The target was the addiction module antidote protein from Moraxella: MKVSELKKFDPVDYMQSHEDIELFLEMAMTNGGGVEHIKQAFLVAEKARAKLDKENNEISLNDLIASAIAKVMTNQKSVQFG

The starting design was a 74-residue minibinder: MENLTLEELKLLLIMIMITINMWVIRELVKKGKPVITNLTLKEIYENHGPKGDVLRFAKEAEAIEKEIKEIENQ

The predicted pose of the binder on its target:
């Protein structure tokens, strides 16, 4: 399998609720990838949020990020922002 | 779309691994208790029997890992 075929991978397709987006952000914050990794995760989460907003009235990305941060702080003492 | 840089490969690998872990954690929550961990490909194949889309993504992550190792071992 060639790496060039990986452009079909889109994490947005696997986030179908705001709870999914929170979990994705929680995982991204605990995975240890650094600032570029977290920036990319926020971009993906915003795409997923915007998709859901067409079907629901509104939850901001900031609300989802705040919820994910709170869960990380409850479950772990360290968040790896790089 | 021909070649990704080493840093692009590493970023893509992390994104795929996060997505696979999210699917595994969601399945564990359905069965009782969430497992809060960053699972490796070995753990996923051995303990979480990936199927369908998750199996495809696990194979793609393997290919990326091998390419990263080849570049770093030059």
């Amino acid at each position: 399998m060639k790496v060039s075929e990986l452009k079909k991978f889109d994490p947005v397709d696997y986030m179908q609720s705001h709870e999914d987006i929170e979990l994705f952000l929680e995982m991204a914050m605990t995975n240890g990838g650094g600032v570029e990794h977290i920036k990319q995760a926020f971009l993906v989460a915003e795409k997923a949020r915007a998709k859901l907003d067409k079907e629901n009235n509104e939850i901001s990305l900031n609300d989802l990020i705040a919820s994910a941060i709170a869960k990380v702080m409850t479950n772990q003492k360290s968040v790896q922002f790089g | 779309m021909e070649n990704l840089t080493l840093e692009e490969l590493k970023l893509l690998l992390i994104m795929i691994m996060i997505t696979i872990n999210m699917w595994v954690i969601r399945e564990l929550v359905k069965k009782g208790k969430p497992v809060i961990t960053n699972l490796t490909l070995k753990e996923i194949y051995e303990n979480h029997g990936p199927k369908g889309d998750v199996l495809r993504f696990a194979k793609e992550a393997e290919a990326i890992e091998k390419e990263i190792k080849e570049i770093e071992n030059q």

The site was largely helical. In the starting model, binder helix 1 lay across target V3, F9, Y14, L23, F24, M27 and A28 and also met the polar target residues D20, N31, H37 and Q40. Binder helix 3 covered target V3, L6, F9 and Y14, and a binder loop reached target T30, N31 and N75. All structures and binding effects described here were computed, not measured.

In round 1, L12→V/I18→M was predicted to be harmful for binding to the target. Binder L12 had only grazed target L6 and F9, whereas I18 had rested against target F24, M27, A28 and N31. The variant could not be placed reliably on the target, and the loss could not be assigned to either edit. The starting sequence remained the working design.

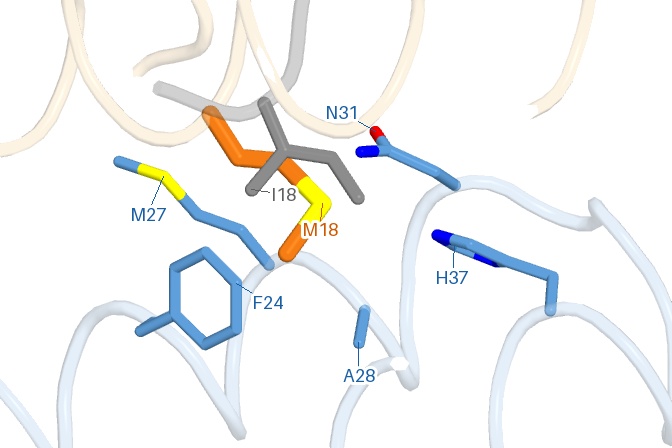
Binder I18→M beside target F24, M27, A28, N31 and H37, with the old side chain in gray, the new one in orange and target residues in blue. Here and below, any dashes link polar atoms that lie close in one sampled model; the text follows the consensus of the predictions, so the two can differ.

With M15→L in round 2, the binder was predicted to hold the target less firmly. Binder M15 had sat among target F24, H37, Q40 and A41, and the leucine variant gave no dependable binding arrangement. Branched leucine may have fitted less easily than flexible methionine in this particular background. The edit was dropped.

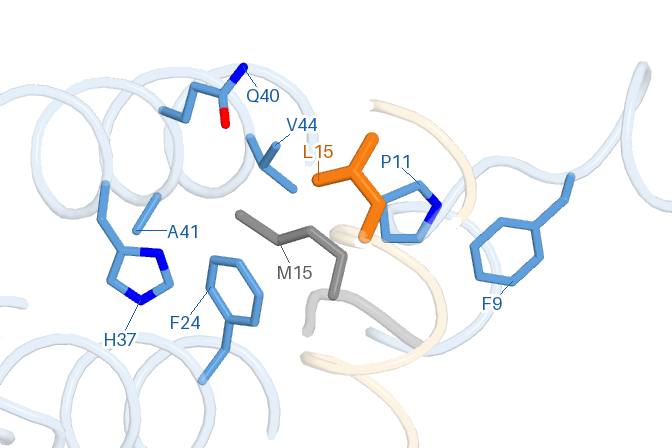
Binder M15→L among target F24, H37, Q40, A41 and V44.

Following I18→D in round 3, the binder was expected to bind the target more tightly. Isoleucine had offered only packing to target F24, M27, A28 and N31. Aspartate still touched target F24 and A28 and formed hydrogen bonds with N31 and H37, which suggested that a carboxylate suited the polar rim of this hydrophobic patch. Elsewhere, binder R26 added packing against target D20. The edit entered the working design.

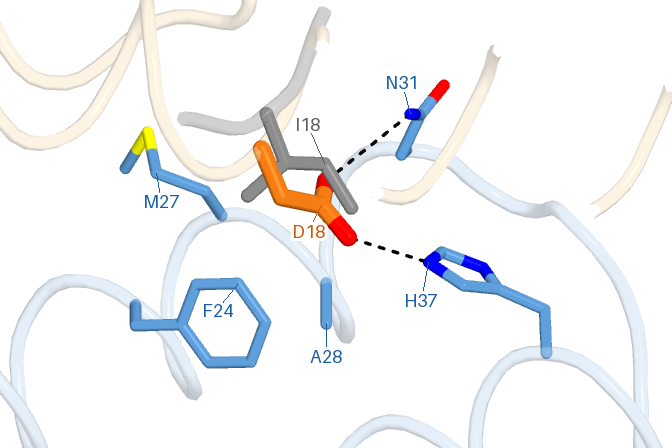
Binder I18→D with target F24, M27, A28, N31 and H37.

Once R56→N was introduced in round 4, the modelled interaction persisted essentially unaltered. Binder R56, in helix 3, had formed a hydrogen bond with target Y14, while the shorter asparagine made no lasting target contact. Binder L12 gained contact with target F9. The hydrogen bond appeared dispensable, but the edit was not kept.

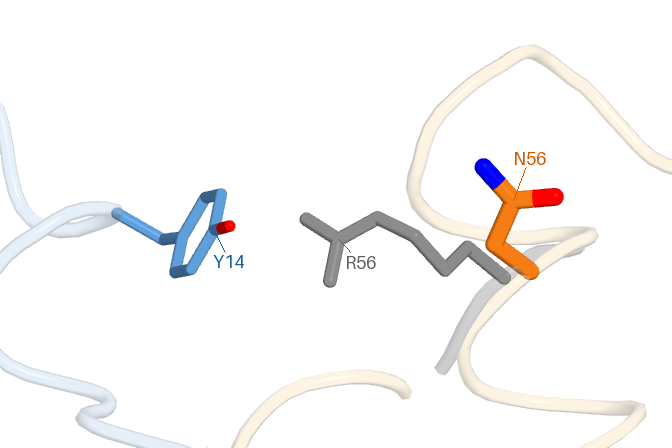
Binder R56→N near target Y14.

In round 5, the prediction placed R56→V level with the working design. Valine likewise gave up the hydrogen bond to target Y14 without a steady replacement, and binder A63 picked up target M1. Two unlike substitutions had now been tolerated, implying that position 56 contributed little. Arginine stayed.

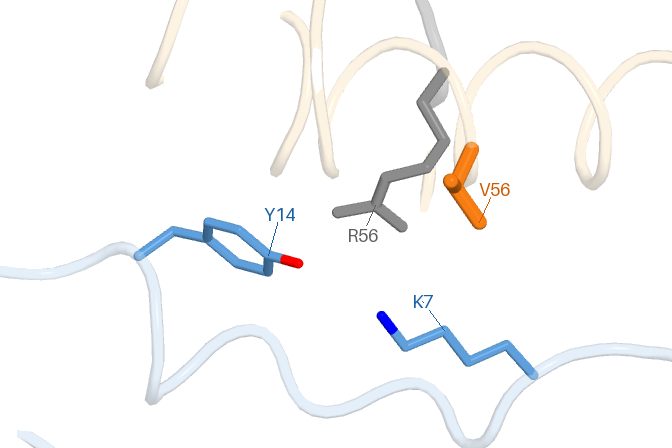
Binder R56→V near target K7 and Y14.

For predicted binding, L11→I in round 6 was inconsequential. Leucine at this helix 1 position had touched target H37 and Q40. Isoleucine kept only Q40, while binder M15 gained contact with target H37, perhaps making up the difference. The working design retained L11.

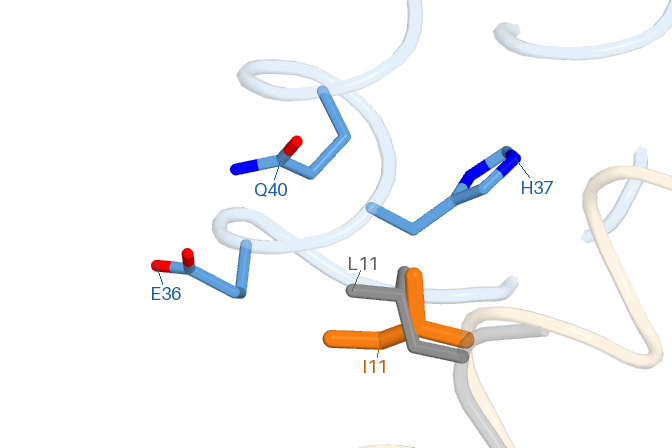
Binder L11→I beside target E36, H37 and Q40.

With W23→L/E60→Y in round 7, the binder was predicted to hold the target far less firmly. Binder W23, in helix 1, had leaned on target Y14, and E60, in helix 3, on target M1 and L6. No trustworthy complex emerged for the variant. Removing one aromatic ring or adding the other could each have been responsible, and both edits were discarded.

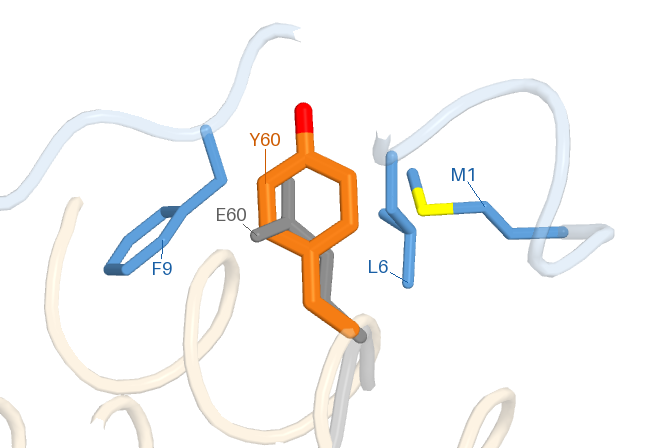
Binder E60→Y, overlaid on the earlier design's pose, with target M1, L6 and F9.

Following E60→M alone in round 8, the binder was expected to bind much less tightly. Where glutamate had lain against target M1 and L6, the methionine variant had no well-defined placement, so contacts could not reveal the cause. A hydrophobic side chain was evidently no automatic match for these hydrophobic neighbours. Position 60 also became a plausible source of the loss in round 7, and E60 was retained.

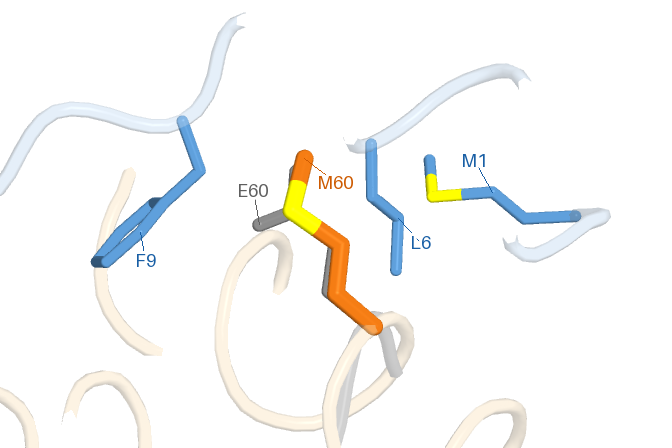
Binder E60→M, overlaid on the earlier design's pose, with target M1, L6 and F9.

Once I16→L/D53→V was introduced in round 9, the computed interaction stayed much as it was. In helix 1, leucine met target F9 just as isoleucine had. In helix 3, valine settled against target Y14, which aspartate had scarcely reached. The added nonpolar contact brought the pair no evident advantage, and neither edit was carried forward.

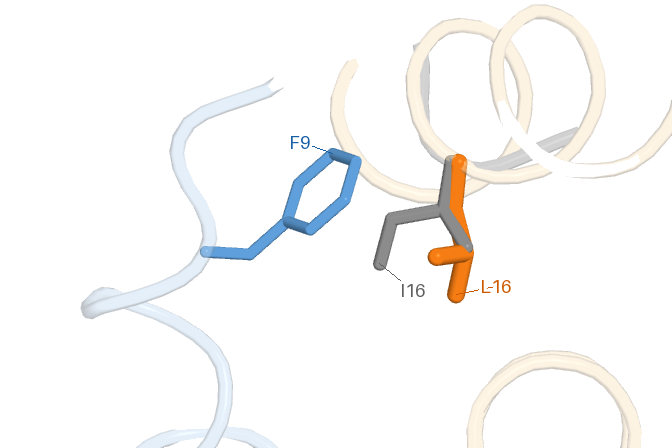
Binder I16→L next to target F9.

In round 10, the prediction placed I14→N above the working design. Binder I14, one helical turn from D18, had contacted target H37, and asparagine contacted both H37 and N31. A small amide probably complemented these polar target residues better than a hydrocarbon did. Binder L4 also gained contact with target V3, while binder N38 stopped packing against target N31. The edit joined I18→D in the working design.

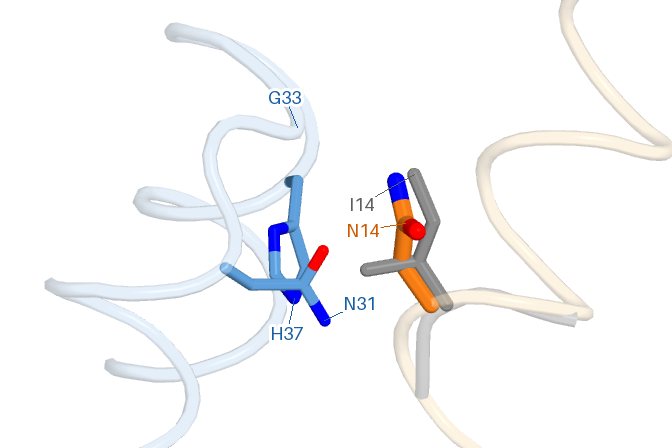
Binder I14→N with target N31, G33 and H37.

For predicted binding, L4→F in round 11 made no real difference. This loop position touched target V3 as either leucine or phenylalanine, so the larger ring found no new partner. Contacts appeared between binder M15 and target F24 and between binder T19 and target Y14, without a net benefit. Leucine was kept.

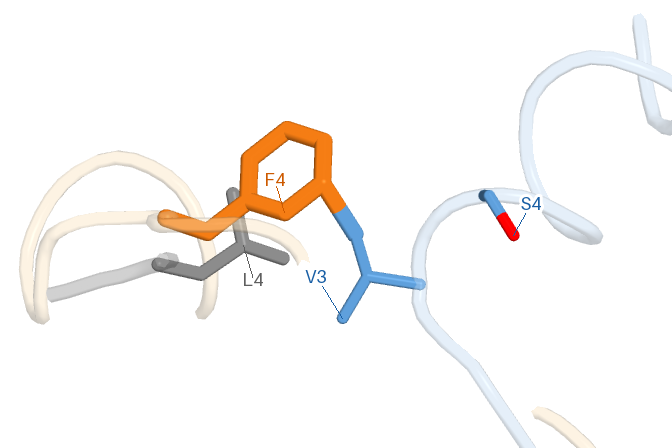
Binder L4→F near target V3 and S4.

With E60→D in round 12, the binder was predicted to hold the target about as firmly. The shorter aspartate lost steady contact with target M1 and L6, and binder L9 lost target V3. Set beside round 8, this suggested that acidic or polar character at position 60 mattered more than the packing glutamate provided. The working design was unchanged.

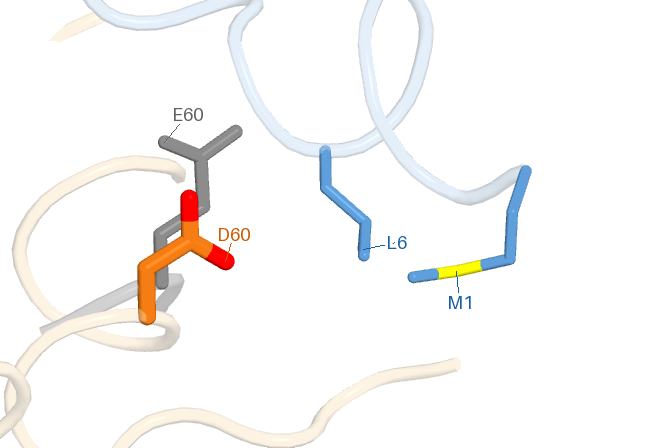
Binder E60→D near target M1 and L6.

Following I25→A/F57→L in round 13, the binder was expected to bind far more tightly. In helix 1, I25 had touched target L23 and M27, and alanine kept only L23. In helix 3, leucine preserved the contacts of F57 with target F9 and Y14. Binder T37 now reached target E26 and M27, and binder T19 reached target Y14, while binder L4, M15 and W23 lost target V3, A41 and Y14, respectively. The smaller side chains may have let the binder seat itself better, although neither edit was tested alone. Both entered the working design.

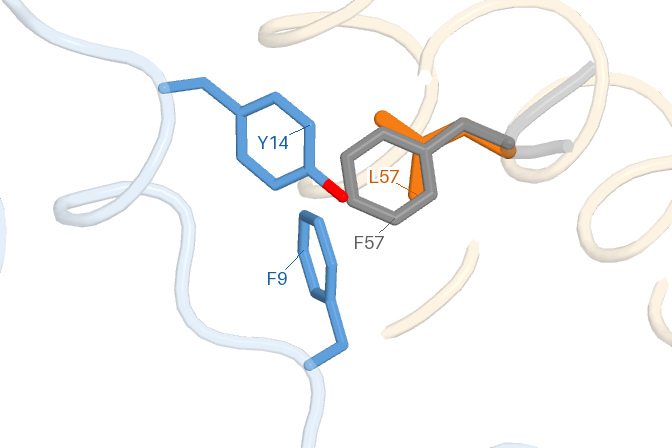
Binder F57→L beside target F9 and Y14.

Once N21→Y was introduced in round 14, the modelled interaction weakened. Tyrosine, like asparagine, touched target M27 from helix 1, but binder N14, D18 and T37 lost their packing against target N31, M27 and E26, respectively. The bulky ring may have pushed the surrounding surfaces apart. The edit was rejected.

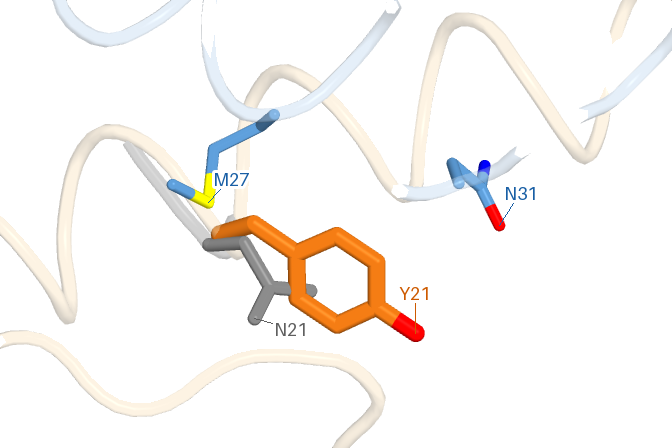
Binder N21→Y with target M27 and N31.

In round 15, the prediction placed M15→L level with the working design. Methionine had by then been lying against target F24, Q40 and V44, and leucine touched target H37 instead. The same edit had been unfavorable in round 2, so its effect apparently depended on the rest of the binder, in a way the contacts did not explain. Methionine stayed.

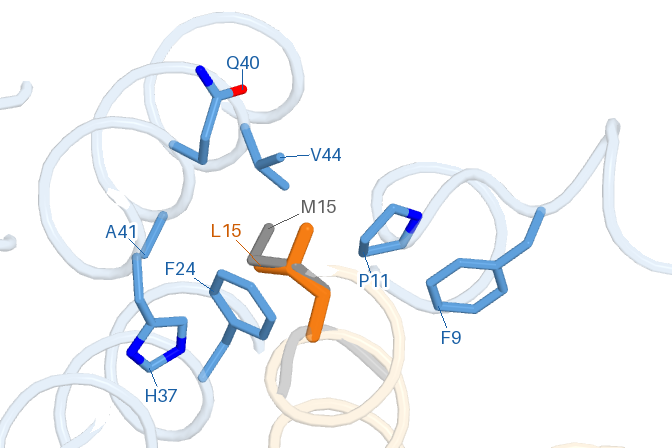
Binder M15→L with target F24, H37, Q40, A41 and V44.

For predicted binding, M15→E/E67→D in round 16 was harmful. Glutamate at position 15 traded packing against target F24, Q40 and V44 for a hydrogen bond to Q40. In helix 3, aspartate lost the contact E67 had made with target V3, and binder N14 no longer packed against target N31. A charge in partly hydrophobic surroundings was a plausible cost, but the shortening at position 67 could also have contributed. Neither edit was kept.

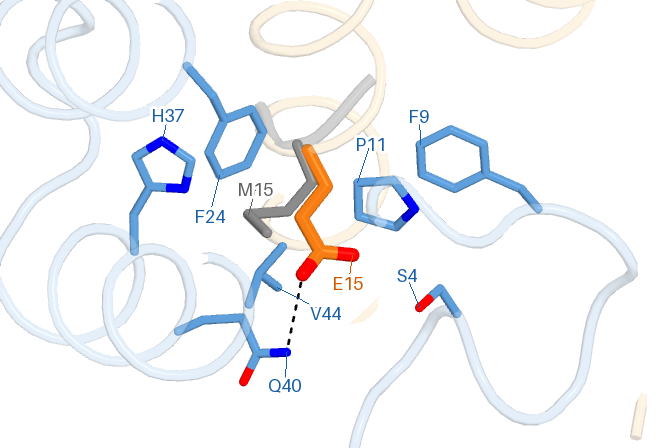
Binder M15→E among target F9, P11, F24, H37, Q40 and V44.

With A25→L/E60→W in round 17, the binder was predicted to hold the target much less firmly. Binder A25 had touched target L23, and E60 had touched target M1 and L6. With both side chains enlarged, no reliable placement was found. The result resembled those for tyrosine and methionine at position 60, though renewed bulk at position 25 could not be ruled out. The pair was discarded.

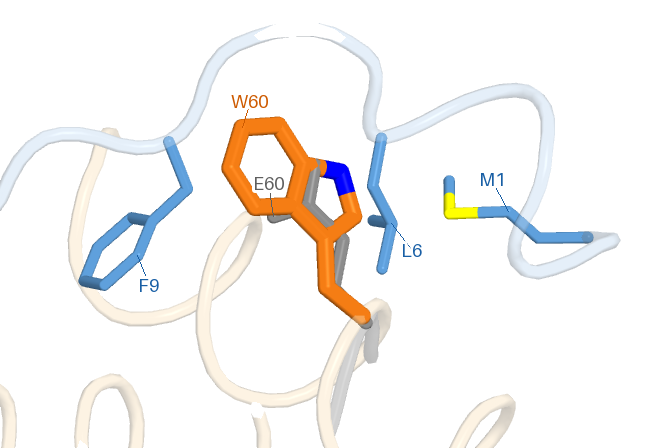
Binder E60→W, overlaid on the earlier design's pose, with target M1, L6 and F9.

Following M15→L/T37→Y in round 18, the binder was expected to bind about as tightly as the working design. Leucine again exchanged target F24, Q40 and V44 for H37. In the binder loop, tyrosine kept the contacts of T37 with target E26, M27 and T30, extended to V72 and N75, and formed hydrogen bonds with E26 and N75. Since M15→L alone had been neutral in this background, the wider footprint seemed to add little. The edits were not adopted.

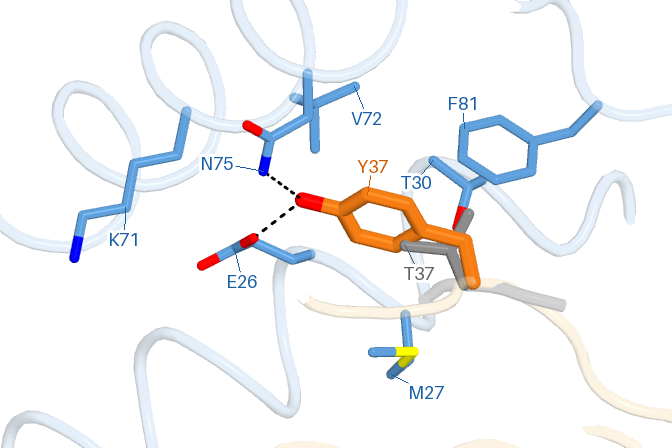
Binder T37→Y with target E26, M27, T30, V72 and N75.

Once D18→L/N38→S was introduced in round 19, the computed interaction weakened. Leucine lay against target F24, M27, A28 and N31 but could not reproduce the hydrogen bonds from aspartate to target N31 and H37. In the loop, serine kept the hydrogen bond to the backbone of target T30, losing the one to N31 and the packing against T30. Binder N14, M15 and T37 also lost packing against target N31, V44 and E26, respectively. Lost polar pairing was a likely cause, in line with round 3, although the two edits were not separated. Both were dropped.

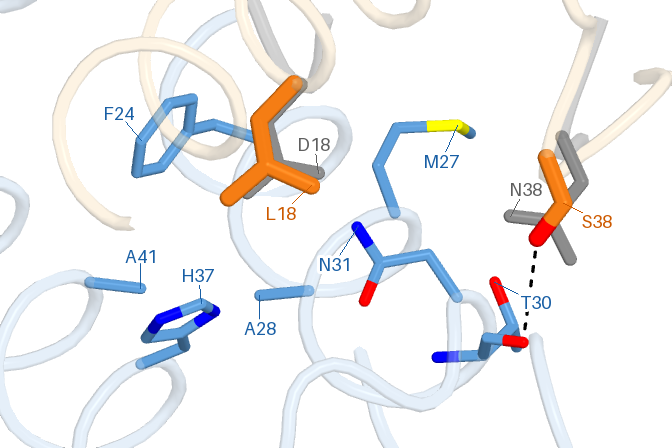
Binder D18→L/N38→S with target F24, M27, A28, T30, N31 and H37.

The best design overall was that of round 13, which carried I14→N/I18→D/I25→A/F57→L and was predicted to bind far better than the start, with a confidently modelled interface: MENLTLEELKLLLNMIMDTINMWVARELVKKGKPVITNLTLKEIYENHGPKGDVLRLAKEAEAIEKEIKEIENQ

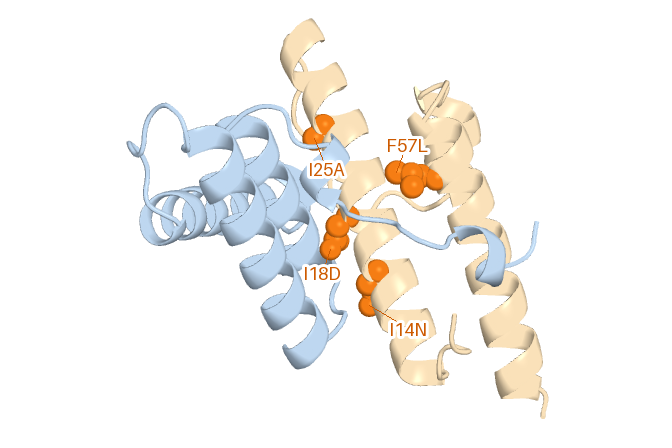
The whole final complex, with the target in pale blue, the binder in pale orange and side chains that differ from the start as orange spheres.

Taken together, the predictions favored a binder whose helix 1 presented small polar side chains to target N31 and H37. Asparagine at binder position 14 and aspartate at 18 each improved on isoleucine as single edits. Nonpolar contacts carried much of the remaining modelled interface: binder M15 lay against target F24 and V44, binder M22 against target Y14, L23 and F24, and binder L12, I16 and L57 around target F9. Binder R26 formed a salt bridge with target D20, and binder N38 formed hydrogen bonds with target T30 and N31, though neither was varied alone. The smaller pair of alanine at binder position 25 and leucine at 57 was strongly preferred, and position 60 did best with an acidic residue.

The predictions disfavored tyrosine at binder position 21 and, strongly, methionine at 60. Aromatic residues at 60, glutamate at 15 and leucine or methionine at 18 also appeared in poorer variants, always alongside a second edit. The changes tried at binder positions 4, 11, 16, 37, 53 and 56 made little difference, even where they added contacts. Matching polarity and avoiding excess bulk appeared to count for more against this target than enlarging the interface.